Binding a helical surface of nickel superoxide dismutase

A surface that mixes oily and charged side chains sets a binder two tasks at once: it must cover the hydrocarbon, and it must compensate the polar groups whose water it displaces. The target here, a nickel superoxide dismutase from Pseudomonadota, offers such a surface, mostly helical, with leucine, valine and aromatic rings among lysine, arginine and carboxylates.

Target sequence: MFHKLLEKVDALVNFERASAHCDIPCKIYDPVSAQLAALSVIRFADLIEELNGENPAQLVRLVREKEIHAEKVKQEIRVIWGDYFKAPQIEKYPDVHELAHKIMMAGSACKQHTSRDKGVELLNLVNQFAEYFWSSKDVATYTATCPYPPAEQVVYPKLA

Starting minibinder, 90 residues: HSALIAAAMRADDEDLLELLRYVLRRVAAKKGEDDDEEVEEVMEYVRDGIDEAVESYRRRMPDASEEDVRQYKSNSLLYFFFEALDLLDQ

Computed backbone of the complex, before any changes:
């Protein structure tokens, strides 16, 4: 009944144990990992649709990969949200906790459904989180179509 | 769950733990297993996991203020609360 929650507790503890052994503090945060995982969810949904009910072995593999990447979005956001968003960031972005919750729900929806639309909704929420992240560093952003499948809108930092 | 989420956003850590317990009891009741002992075992597992994660956070973030540590702990508790809400919706 509660084994999924216990697994999440274990994942946090294991991540923290691994991170705590760095000789130099690991303060490298970038939402691109979550964005790439969300794009992968959309891509897997497209490939599932292209199978058109054929090749059951490939269907099972694609569904499993989509679920793995949806979970990766949740984990990558948890790391940034947990570590980087401290009191100053939360004061500036008071709805960041609600946004994190929406991302967790959208990620779960992507695990439960094969609809492309659920993946796009997940990406849109992750993009919103990326805007908060970059704005917190005084970095402007822009939105563009990623130059690879699934060719969706991604928020990019203006670093130069 | 908007009322629960709003309460969680304003809760201190102890109130958030009480909200988590409440949600876990709702999950158990929804599955026809009103087992307070199992819920308390899960609560203890979460508390122990959070304590260990906070200790590890202090080691990897030696410059973290006590407010930073408190915020990390609160964010982590809120994460588990959201995961528990996800279970309730399944």
């Amino acid at each position: 009944m509660f084994h999924k929650l216990l697994e999440k507790v274990d994942a946090l503890v294991n991540f923290e144990r691994a991170s705590a052994h760095c000789d130099i503090p690991c303060k490298i945060y970038d939402p691109v990992s979550a964005q790439l995982a969300a794009l992968s969810v959309i891509r897997f949904a497209d490939l599932i649709e292209e199978l058109n009910g054929e090749n059951p072995a490939q269907l099972v593999r694609l569904v499993r990969e989509k679920e793995i990447h949806a979970e990766k979005v949740k984990q990558e956001i948890r790391v940034i949200w947990g570590d980087y968003f401290k009191a100053p960031q939360i004061e500036k972005y008071p709805d960041v906790h609600e946004l994190a919750h929406k991302i967790m729900m959208a990620g779960s929806a992507c695990k439960q459904h094969t609809s492309r639309d659920k993946g796009v909704e997940l990406l849109n929420l992750v993009n919103q989180f990326a805007e908060y992240f970059w704005s917190s560093k005084d970095v402007a952003t822009y939105t563009a179509t990623c130059p690879y499948p699934p060719a969706e809108q991604v928020v990019y930092p203006k670093l130069a | 769950h908007s009322a629960l989420i709003a309460a969680a956003m304003r809760a201190d850590d102890e109130d958030l733990l009480e909200l988590l317990r409440y949600v876990l009891r709702r999950v158990a009741a929804k599955k026809g297993e009103d087992d307070d002992e199992e819920v308390e075992e899960v609560m203890e597992y979460v508390r122990d996991g959070i304590d260990e994660a906070v200790e590890s956070y202090r080691r990897r973030m030696p410059d973290a203020s006590e407010e930073d540590v408190r915020q990390y702990k609160s964010n982590s508790l809120l994460y588990f609360f959201f995961e528990a809400l996800d279970l309730l919706d399944q």

None of these binders has been made or assayed, and all structures and binding effects are predictions. Mutations always refer to the binder, and each trial is compared with the parent, the best design up to that point.

Trial 1. In p.Ser56Ala + p.Phe82Tyr, the serine on helix 3 starts against target Glu16, and the phenylalanine on helix 4 against target Trp81, His97 and His101. Predicted affinity is lower, and the parent stays. No reliable bound arrangement emerges. Burying a new hydroxyl among the target's rings may be costly, but the effects of the mutations cannot be separated.

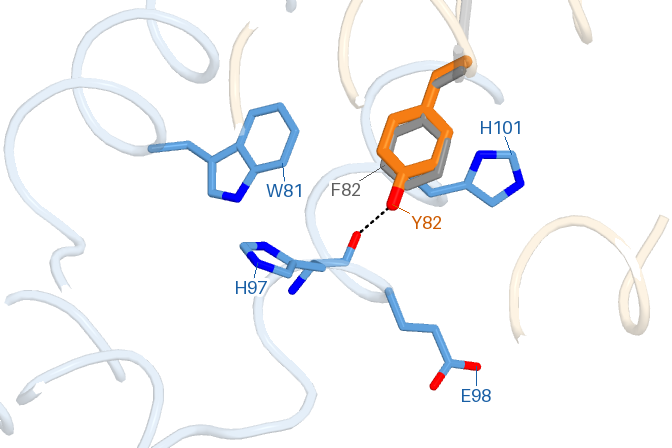
The p.Phe82Tyr site, with the old side chain gray, the new one orange, and target Trp81, His97, Glu98 and His101 blue. Throughout, dashed lines are the polar contacts of just the one model drawn; the text counts only contacts that most of the models share.

Trial 2. The mutation p.Asp68Leu replaces a helix 4 aspartate that rests against target Lys86 and forms a salt bridge with it. Computed binding goes down sharply, so the aspartate remains. The mutant cannot be placed on the target with confidence. Leucine has a similar branched shape but no charge, which suggests that this spot needs a polar partner for the lysine.

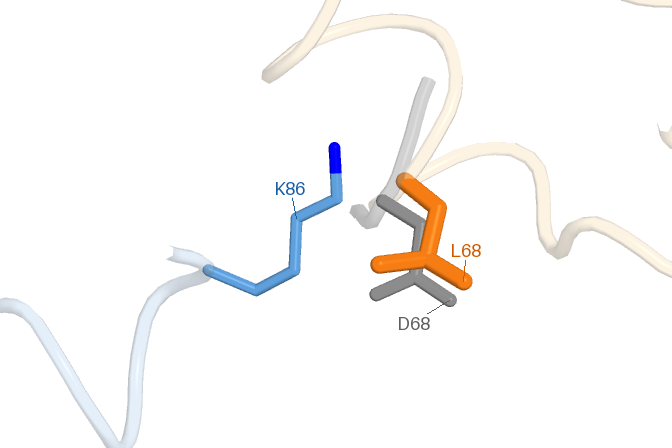
The p.Asp68Leu mutation beside target Lys86.

Trial 3. Two rings are removed in p.Tyr45Ser + p.Tyr72Gly. Binder Tyr45, on helix 3, covers target Leu6, Val9 and Asp10 and hydrogen-bonds to the aspartate; binder Tyr72, on helix 4, hydrogen-bonds to target Glu16. The pair comes out behind in the prediction and is dropped. Its placement is uncertain, though lost aromatic surface and glycine's tendency to loosen helices are both plausible causes.

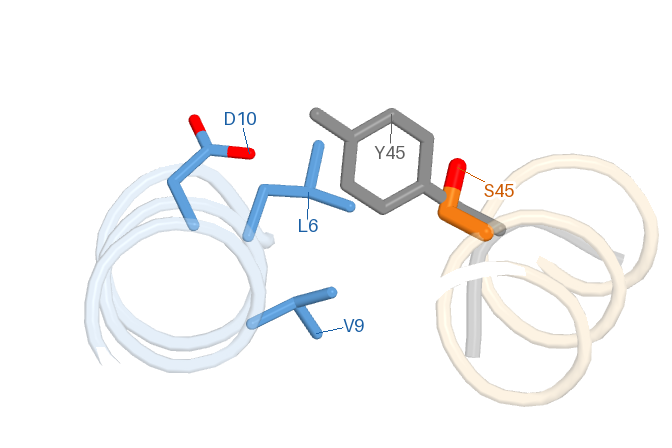
The p.Tyr45Ser site with target Leu6, Val9 and Asp10.

Trial 4. With p.Glu38Ile, a helix 3 glutamate lying against target Phe2 becomes nonpolar. Predicted affinity is essentially unchanged, and the parent is retained. Isoleucine meets the same ring, while binder Val39 loses it. Elsewhere, binder Asn75 reaches target Gly82 and binder Gln90 hydrogen-bonds to target Lys4. The glutamate's methylene groups may already supply the packing that is useful here.

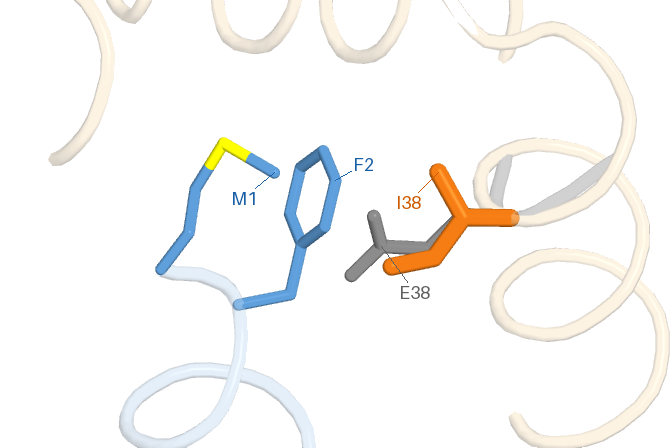
The p.Glu38Ile mutation near target Met1 and Phe2.

Trial 5. Both parts of p.Tyr72Leu + p.Leu87Arg fall on helix 4, where the tyrosine hydrogen-bonds to target Glu16 and the leucine grazes target Phe2, Lys4 and Leu5. The combination is strongly disfavored by the calculation and discarded. There is no trustworthy complex to inspect. Arginine may be unwelcome near the target's lysine, leucine may be a poor substitute for a ring, or both.

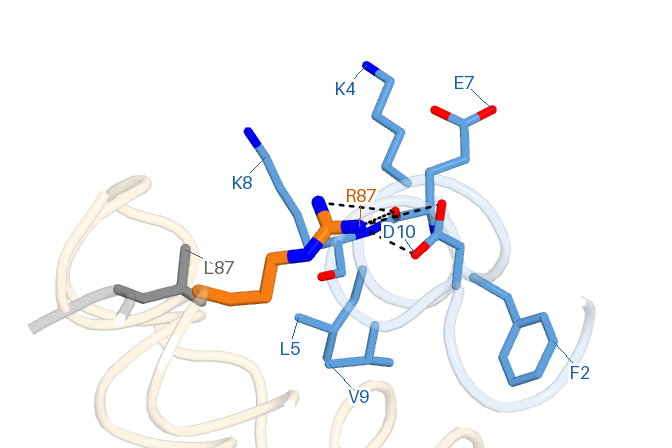
The p.Leu87Arg site with target Phe2, Lys4, Leu5, Glu7, Lys8, Val9 and Asp10.

Trial 6. The pair p.Met9Leu + p.Asp89Val alters a helix 1 methionine that touches target His97 and Glu98, and a helix 4 aspartate with no persistent target partner. Computed binding holds about level, and neither mutation is kept. Leucine retains only the histidine contact, valine stays unengaged, and binder Tyr72 settles against target Glu16. These small changes may offset one another.

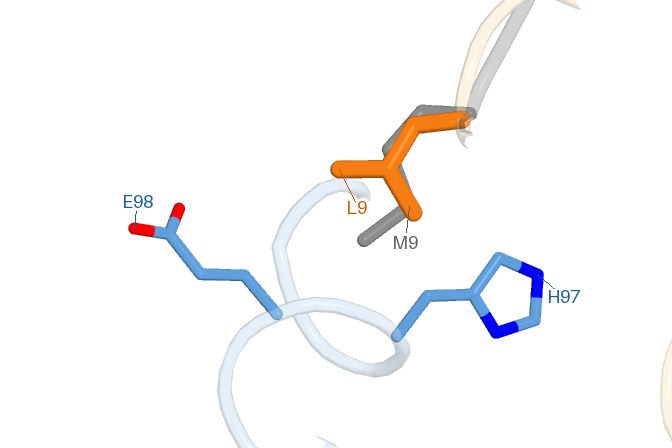
The p.Met9Leu mutation beside target His97 and Glu98.

Trial 7. In p.Leu24Met + p.Tyr72Trp, the helix 2 leucine starts against target Phe2, and the tyrosine hydrogen-bonds to target Glu16. Predicted affinity is much higher, and this design becomes the parent. Methionine spans target Phe2 and Leu5, while tryptophan lies over target Glu16 and Gly82 and hydrogen-bonds to Asp83. Binder Gln90 gains a hydrogen bond to target Lys4, although some packing on target Lys8, Leu12 and His97 is lost. The broad indole and flexible methionine probably fit the surface more closely, but this trial cannot divide the credit.

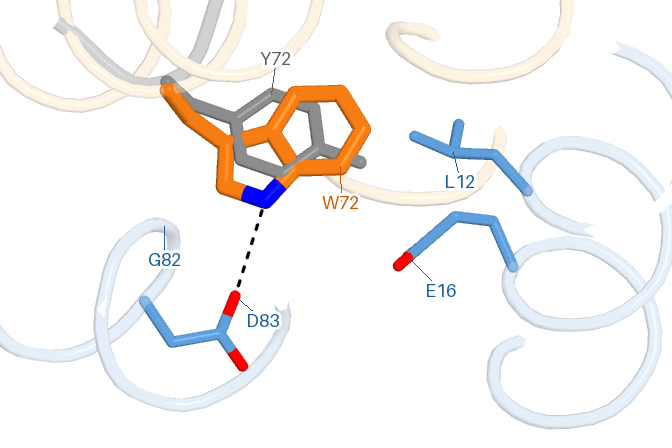
The p.Tyr72Trp site with target Leu12, Glu16, Gly82 and Asp83.

Trial 8. The mutation p.Leu87Ser shortens a helix 4 side chain that now leans on target Lys4. It is predicted to diminish binding greatly and is not adopted. Serine makes no lasting target contact, although binder Ser76 gains a hydrogen bond to target Arg78 and binder Phe80 regains target Lys8. Leucine's nonpolar bulk, laid along the lysine's carbon chain, probably helps seal this edge of the interface.

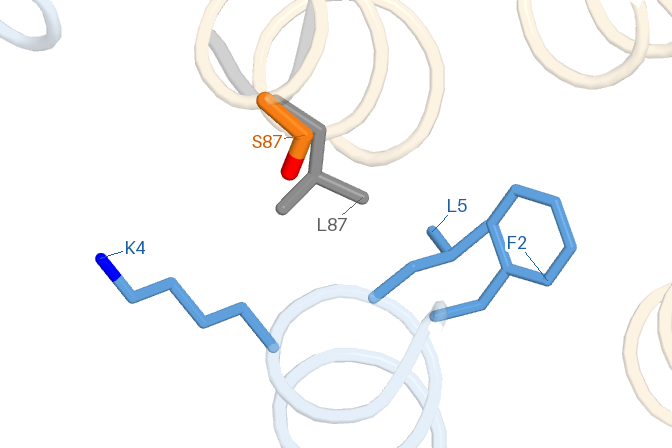
The p.Leu87Ser mutation near target Phe2, Lys4 and Leu5.

Trial 9. With p.Met9His + p.Glu38Asp, the residues replaced are the methionine against target His97 and Glu98 and the glutamate against target Met1 and Phe2. The variant comes out far behind in the prediction, leaving the parent in place. Histidine touches only target His97, and aspartate loses steady contact altogether. The shorter acid may lack reach, and a polar ring may be a poor replacement for methionine; either could dominate.

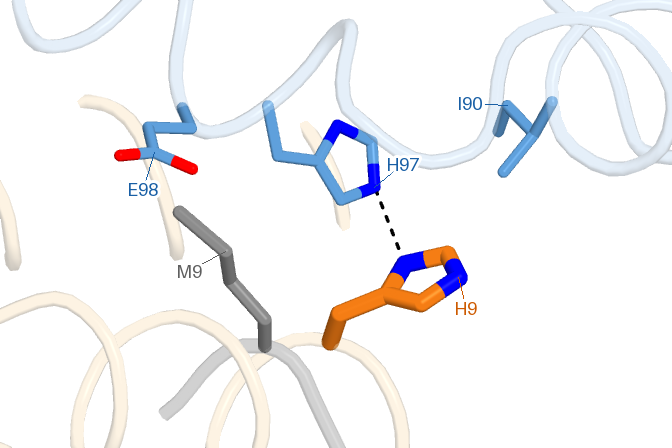
The p.Met9His site with target Ile90, His97 and Glu98.

Trial 10. The pair p.Trp72Tyr + p.Asp86Tyr replaces the indole at target Glu16, Gly82 and Asp83, along with a helix 4 aspartate hydrogen-bonded to target Ser108. Computed binding goes down steeply, and both are set aside. Binder Tyr72 makes only its hydrogen bond to target Glu16, while binder Tyr86 touches target Met105 and Ser108 without hydrogen bonding. Among other shifts, binder Asp63 pairs with target Lys27 and binder Gln90 releases target Lys4. Lost indole packing and lost hydrogen bonds may both contribute.

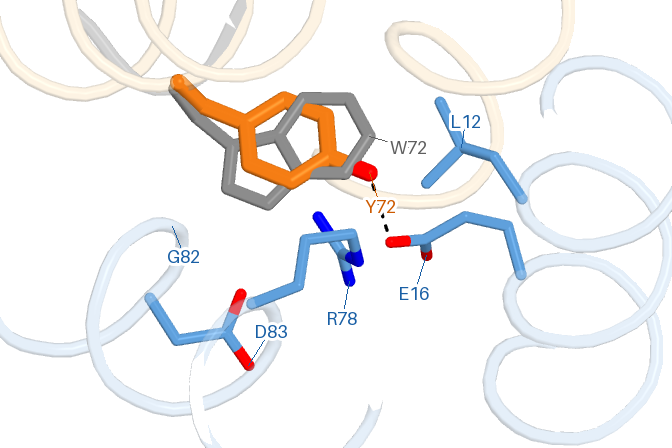
The p.Trp72Tyr mutation among target Leu12, Glu16, Arg78, Gly82 and Asp83.

Trial 11. In p.Ile5Val + p.Trp72Phe, the same indole changes together with a helix 1 isoleucine that touches target His101. The calculation shows no clear preference, so the parent continues. Valine only brushes the histidine, and phenylalanine packs against target Glu16 and Asp83. Binder Asn75 gains a hydrogen bond to the backbone of target Gly82, while the salt bridge to target Lys86 lapses. The indole's hydrogen bond therefore seems dispensable when another ring packs in its place.

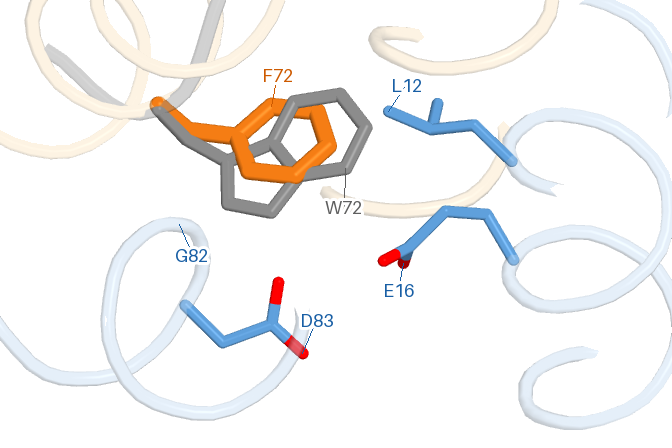
The p.Trp72Phe site with target Leu12, Glu16, Gly82 and Asp83.

Trial 12. The mutation p.Glu52His replaces a helix 3 glutamate that contacts target Val13 and forms a salt bridge with target Arg17. Predicted affinity scarcely moves, and the glutamate is kept. Histidine skims the valine and makes no salt bridge. The original ion pair may earn little more than it costs to strip water from its charges.

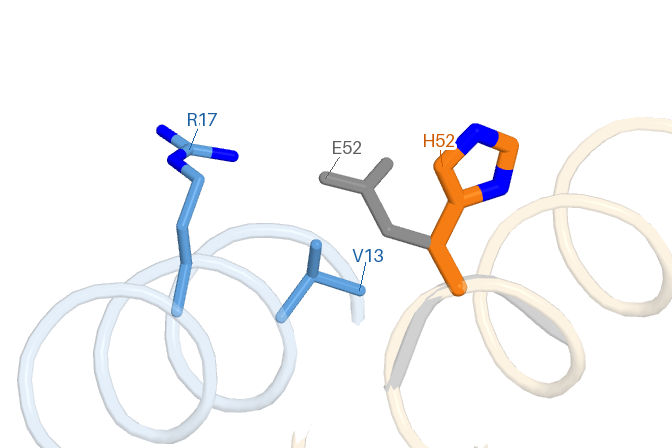
The p.Glu52His mutation beside target Val13 and Arg17.

Trial 13. With p.Met9Ile, a branched side chain replaces the helix 1 methionine against target His97 and Glu98. The change is predicted to boost binding and passes into the parent. Isoleucine touches the same residues, so the contacts alone do not explain the gain. With fewer rotatable bonds, it may give up less freedom on binding.

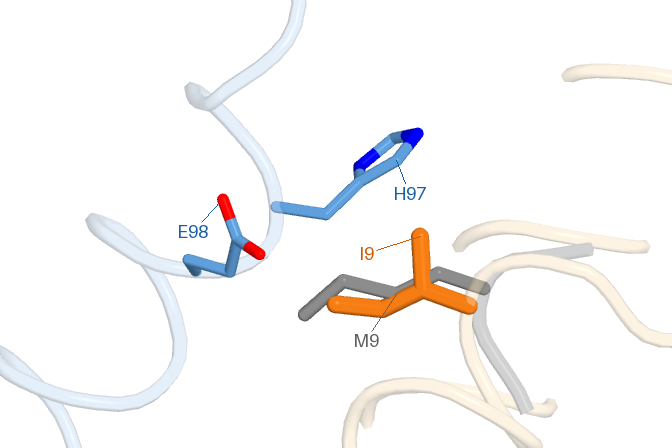
The p.Met9Ile site with target His97 and Glu98.

Trial 14. The pair p.Ala28Gln + p.Val46Ile enlarges a helix 2 alanine that touches target Met1 and a helix 3 valine just within reach of target Val9. It comes out ahead in the prediction, and both mutations are carried forward. Glutamine lies against target Met1 and Phe2, isoleucine lightly meets target Leu5 and Val9, and binder Val39 loses target Phe2. Fuller coverage of the target's amino-terminal segment is a likely reason, though neither mutation is tested alone.

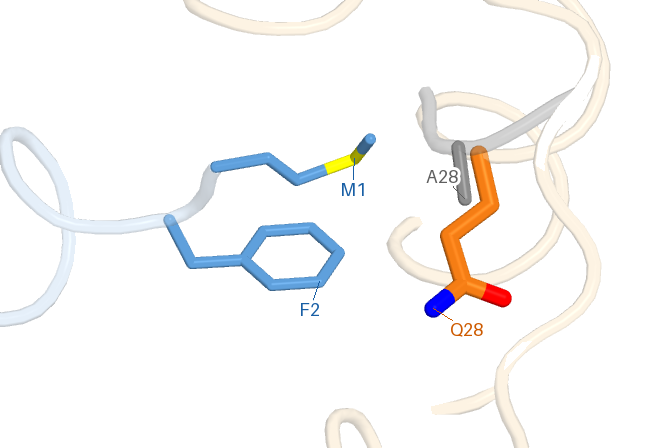
The p.Ala28Gln mutation near target Met1 and Phe2.

Trial 15. In p.Ile5Leu + p.Trp72Tyr, the isoleucine starts against target His101 and the tryptophan at target Glu16, Gly82 and Asp83. Predicted affinity is far lower, and the parent stands. Leucine preserves the histidine contact, whereas tyrosine again exchanges ring packing for a hydrogen bond to target Glu16. Other contacts shift too, with binder Met24 leaving target Leu5 and binder Ile46 closing on it. The resemblance to trial 10 points to the tyrosine, whose hydroxyl may hold the ring in a less useful position, but a second mutation is present each time.

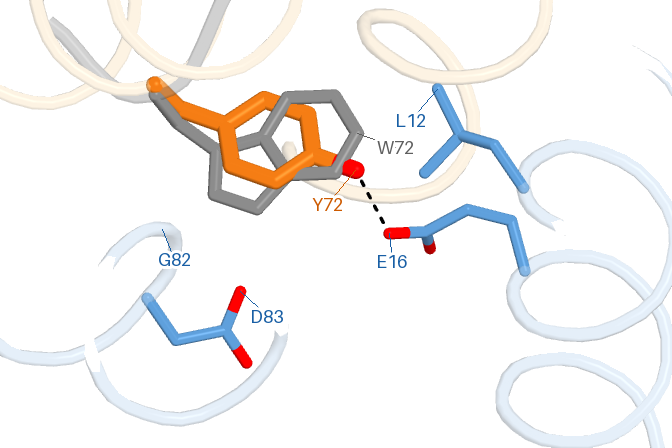
The p.Trp72Tyr site with target Leu12, Glu16, Gly82 and Asp83.

Trial 16. The pair p.Met24Leu + p.Ser56Ala changes the methionine spanning target Phe2 and Leu5 and the serine beside target Glu16. Computed binding stays about the same, and the parent is kept. Leucine reaches only target Phe2, alanine touches target Glu16 and Arg17, and binder Arg60 adds target Ala20. Unless the effects cancel, both positions tolerate these exchanges, which indirectly implicates p.Tyr72Trp in trial 7 and p.Phe82Tyr in trial 1.

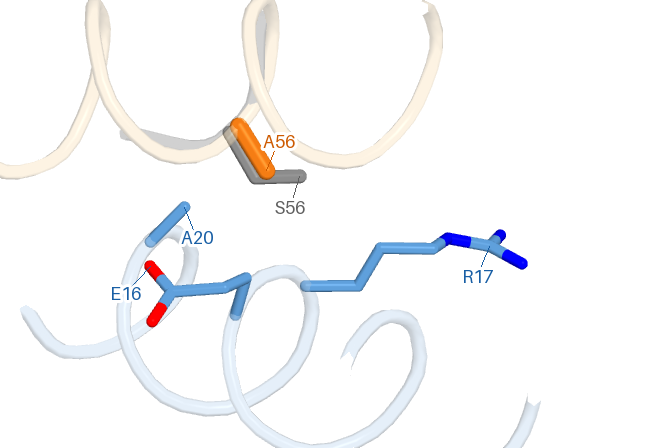
The p.Ser56Ala mutation with target Glu16, Arg17 and Ala20.

The best design is the one from trial 14, carrying p.Met9Ile + p.Leu24Met + p.Ala28Gln + p.Val46Ile + p.Tyr72Trp. Its predicted affinity is much higher than that of the starting design, and its interface is modelled with confidence.

Final sequence: HSALIAAAIRADDEDLLELLRYVMRRVQAKKGEDDDEEVEEVMEYIRDGIDEAVESYRRRMPDASEEDVRQWKSNSLLYFFFEALDLLDQ

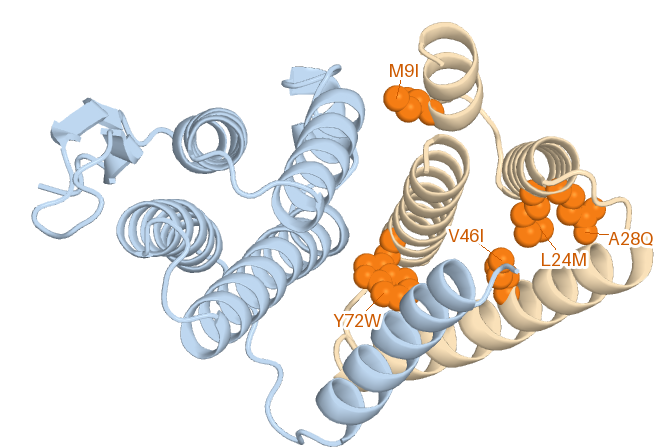
The final complex, with the target pale blue, the binder pale orange, and side chains that differ from the start as orange spheres.

The predictions favor a binder that engages this target along helix 4. Binder position 72 appears to need a ring that packs by target Glu16 and Asp83, either tryptophan or phenylalanine; the variants introducing tyrosine, leucine or glycine there all fall behind, though always alongside another mutation. Single mutations support keeping binder Asp68 opposite target Lys86 and binder Leu87 against target Lys4. Between them, binder Leu78, Tyr79 and Phe82 gather around target Trp81, and binder Asp86 hydrogen-bonds to target Ser108, although their individual contributions are untested.

On the other helices, the calculation prefers isoleucine at binder position 9, facing target His97 and Glu98. It also appears to favor side chains at 24, 28 and 38 long enough to reach target Phe2, and a tyrosine at 45 across target Leu6, Val9 and Asp10. Charge seems optional at binder positions 38 and 52. The changes most clearly disfavored are replacing the acid at 68 with hydrocarbon and shrinking 87 to a small polar residue; more tentatively, the predictions argue against histidine at 9, aspartate at 38, arginine at 87, and tyrosine at 82 or 86.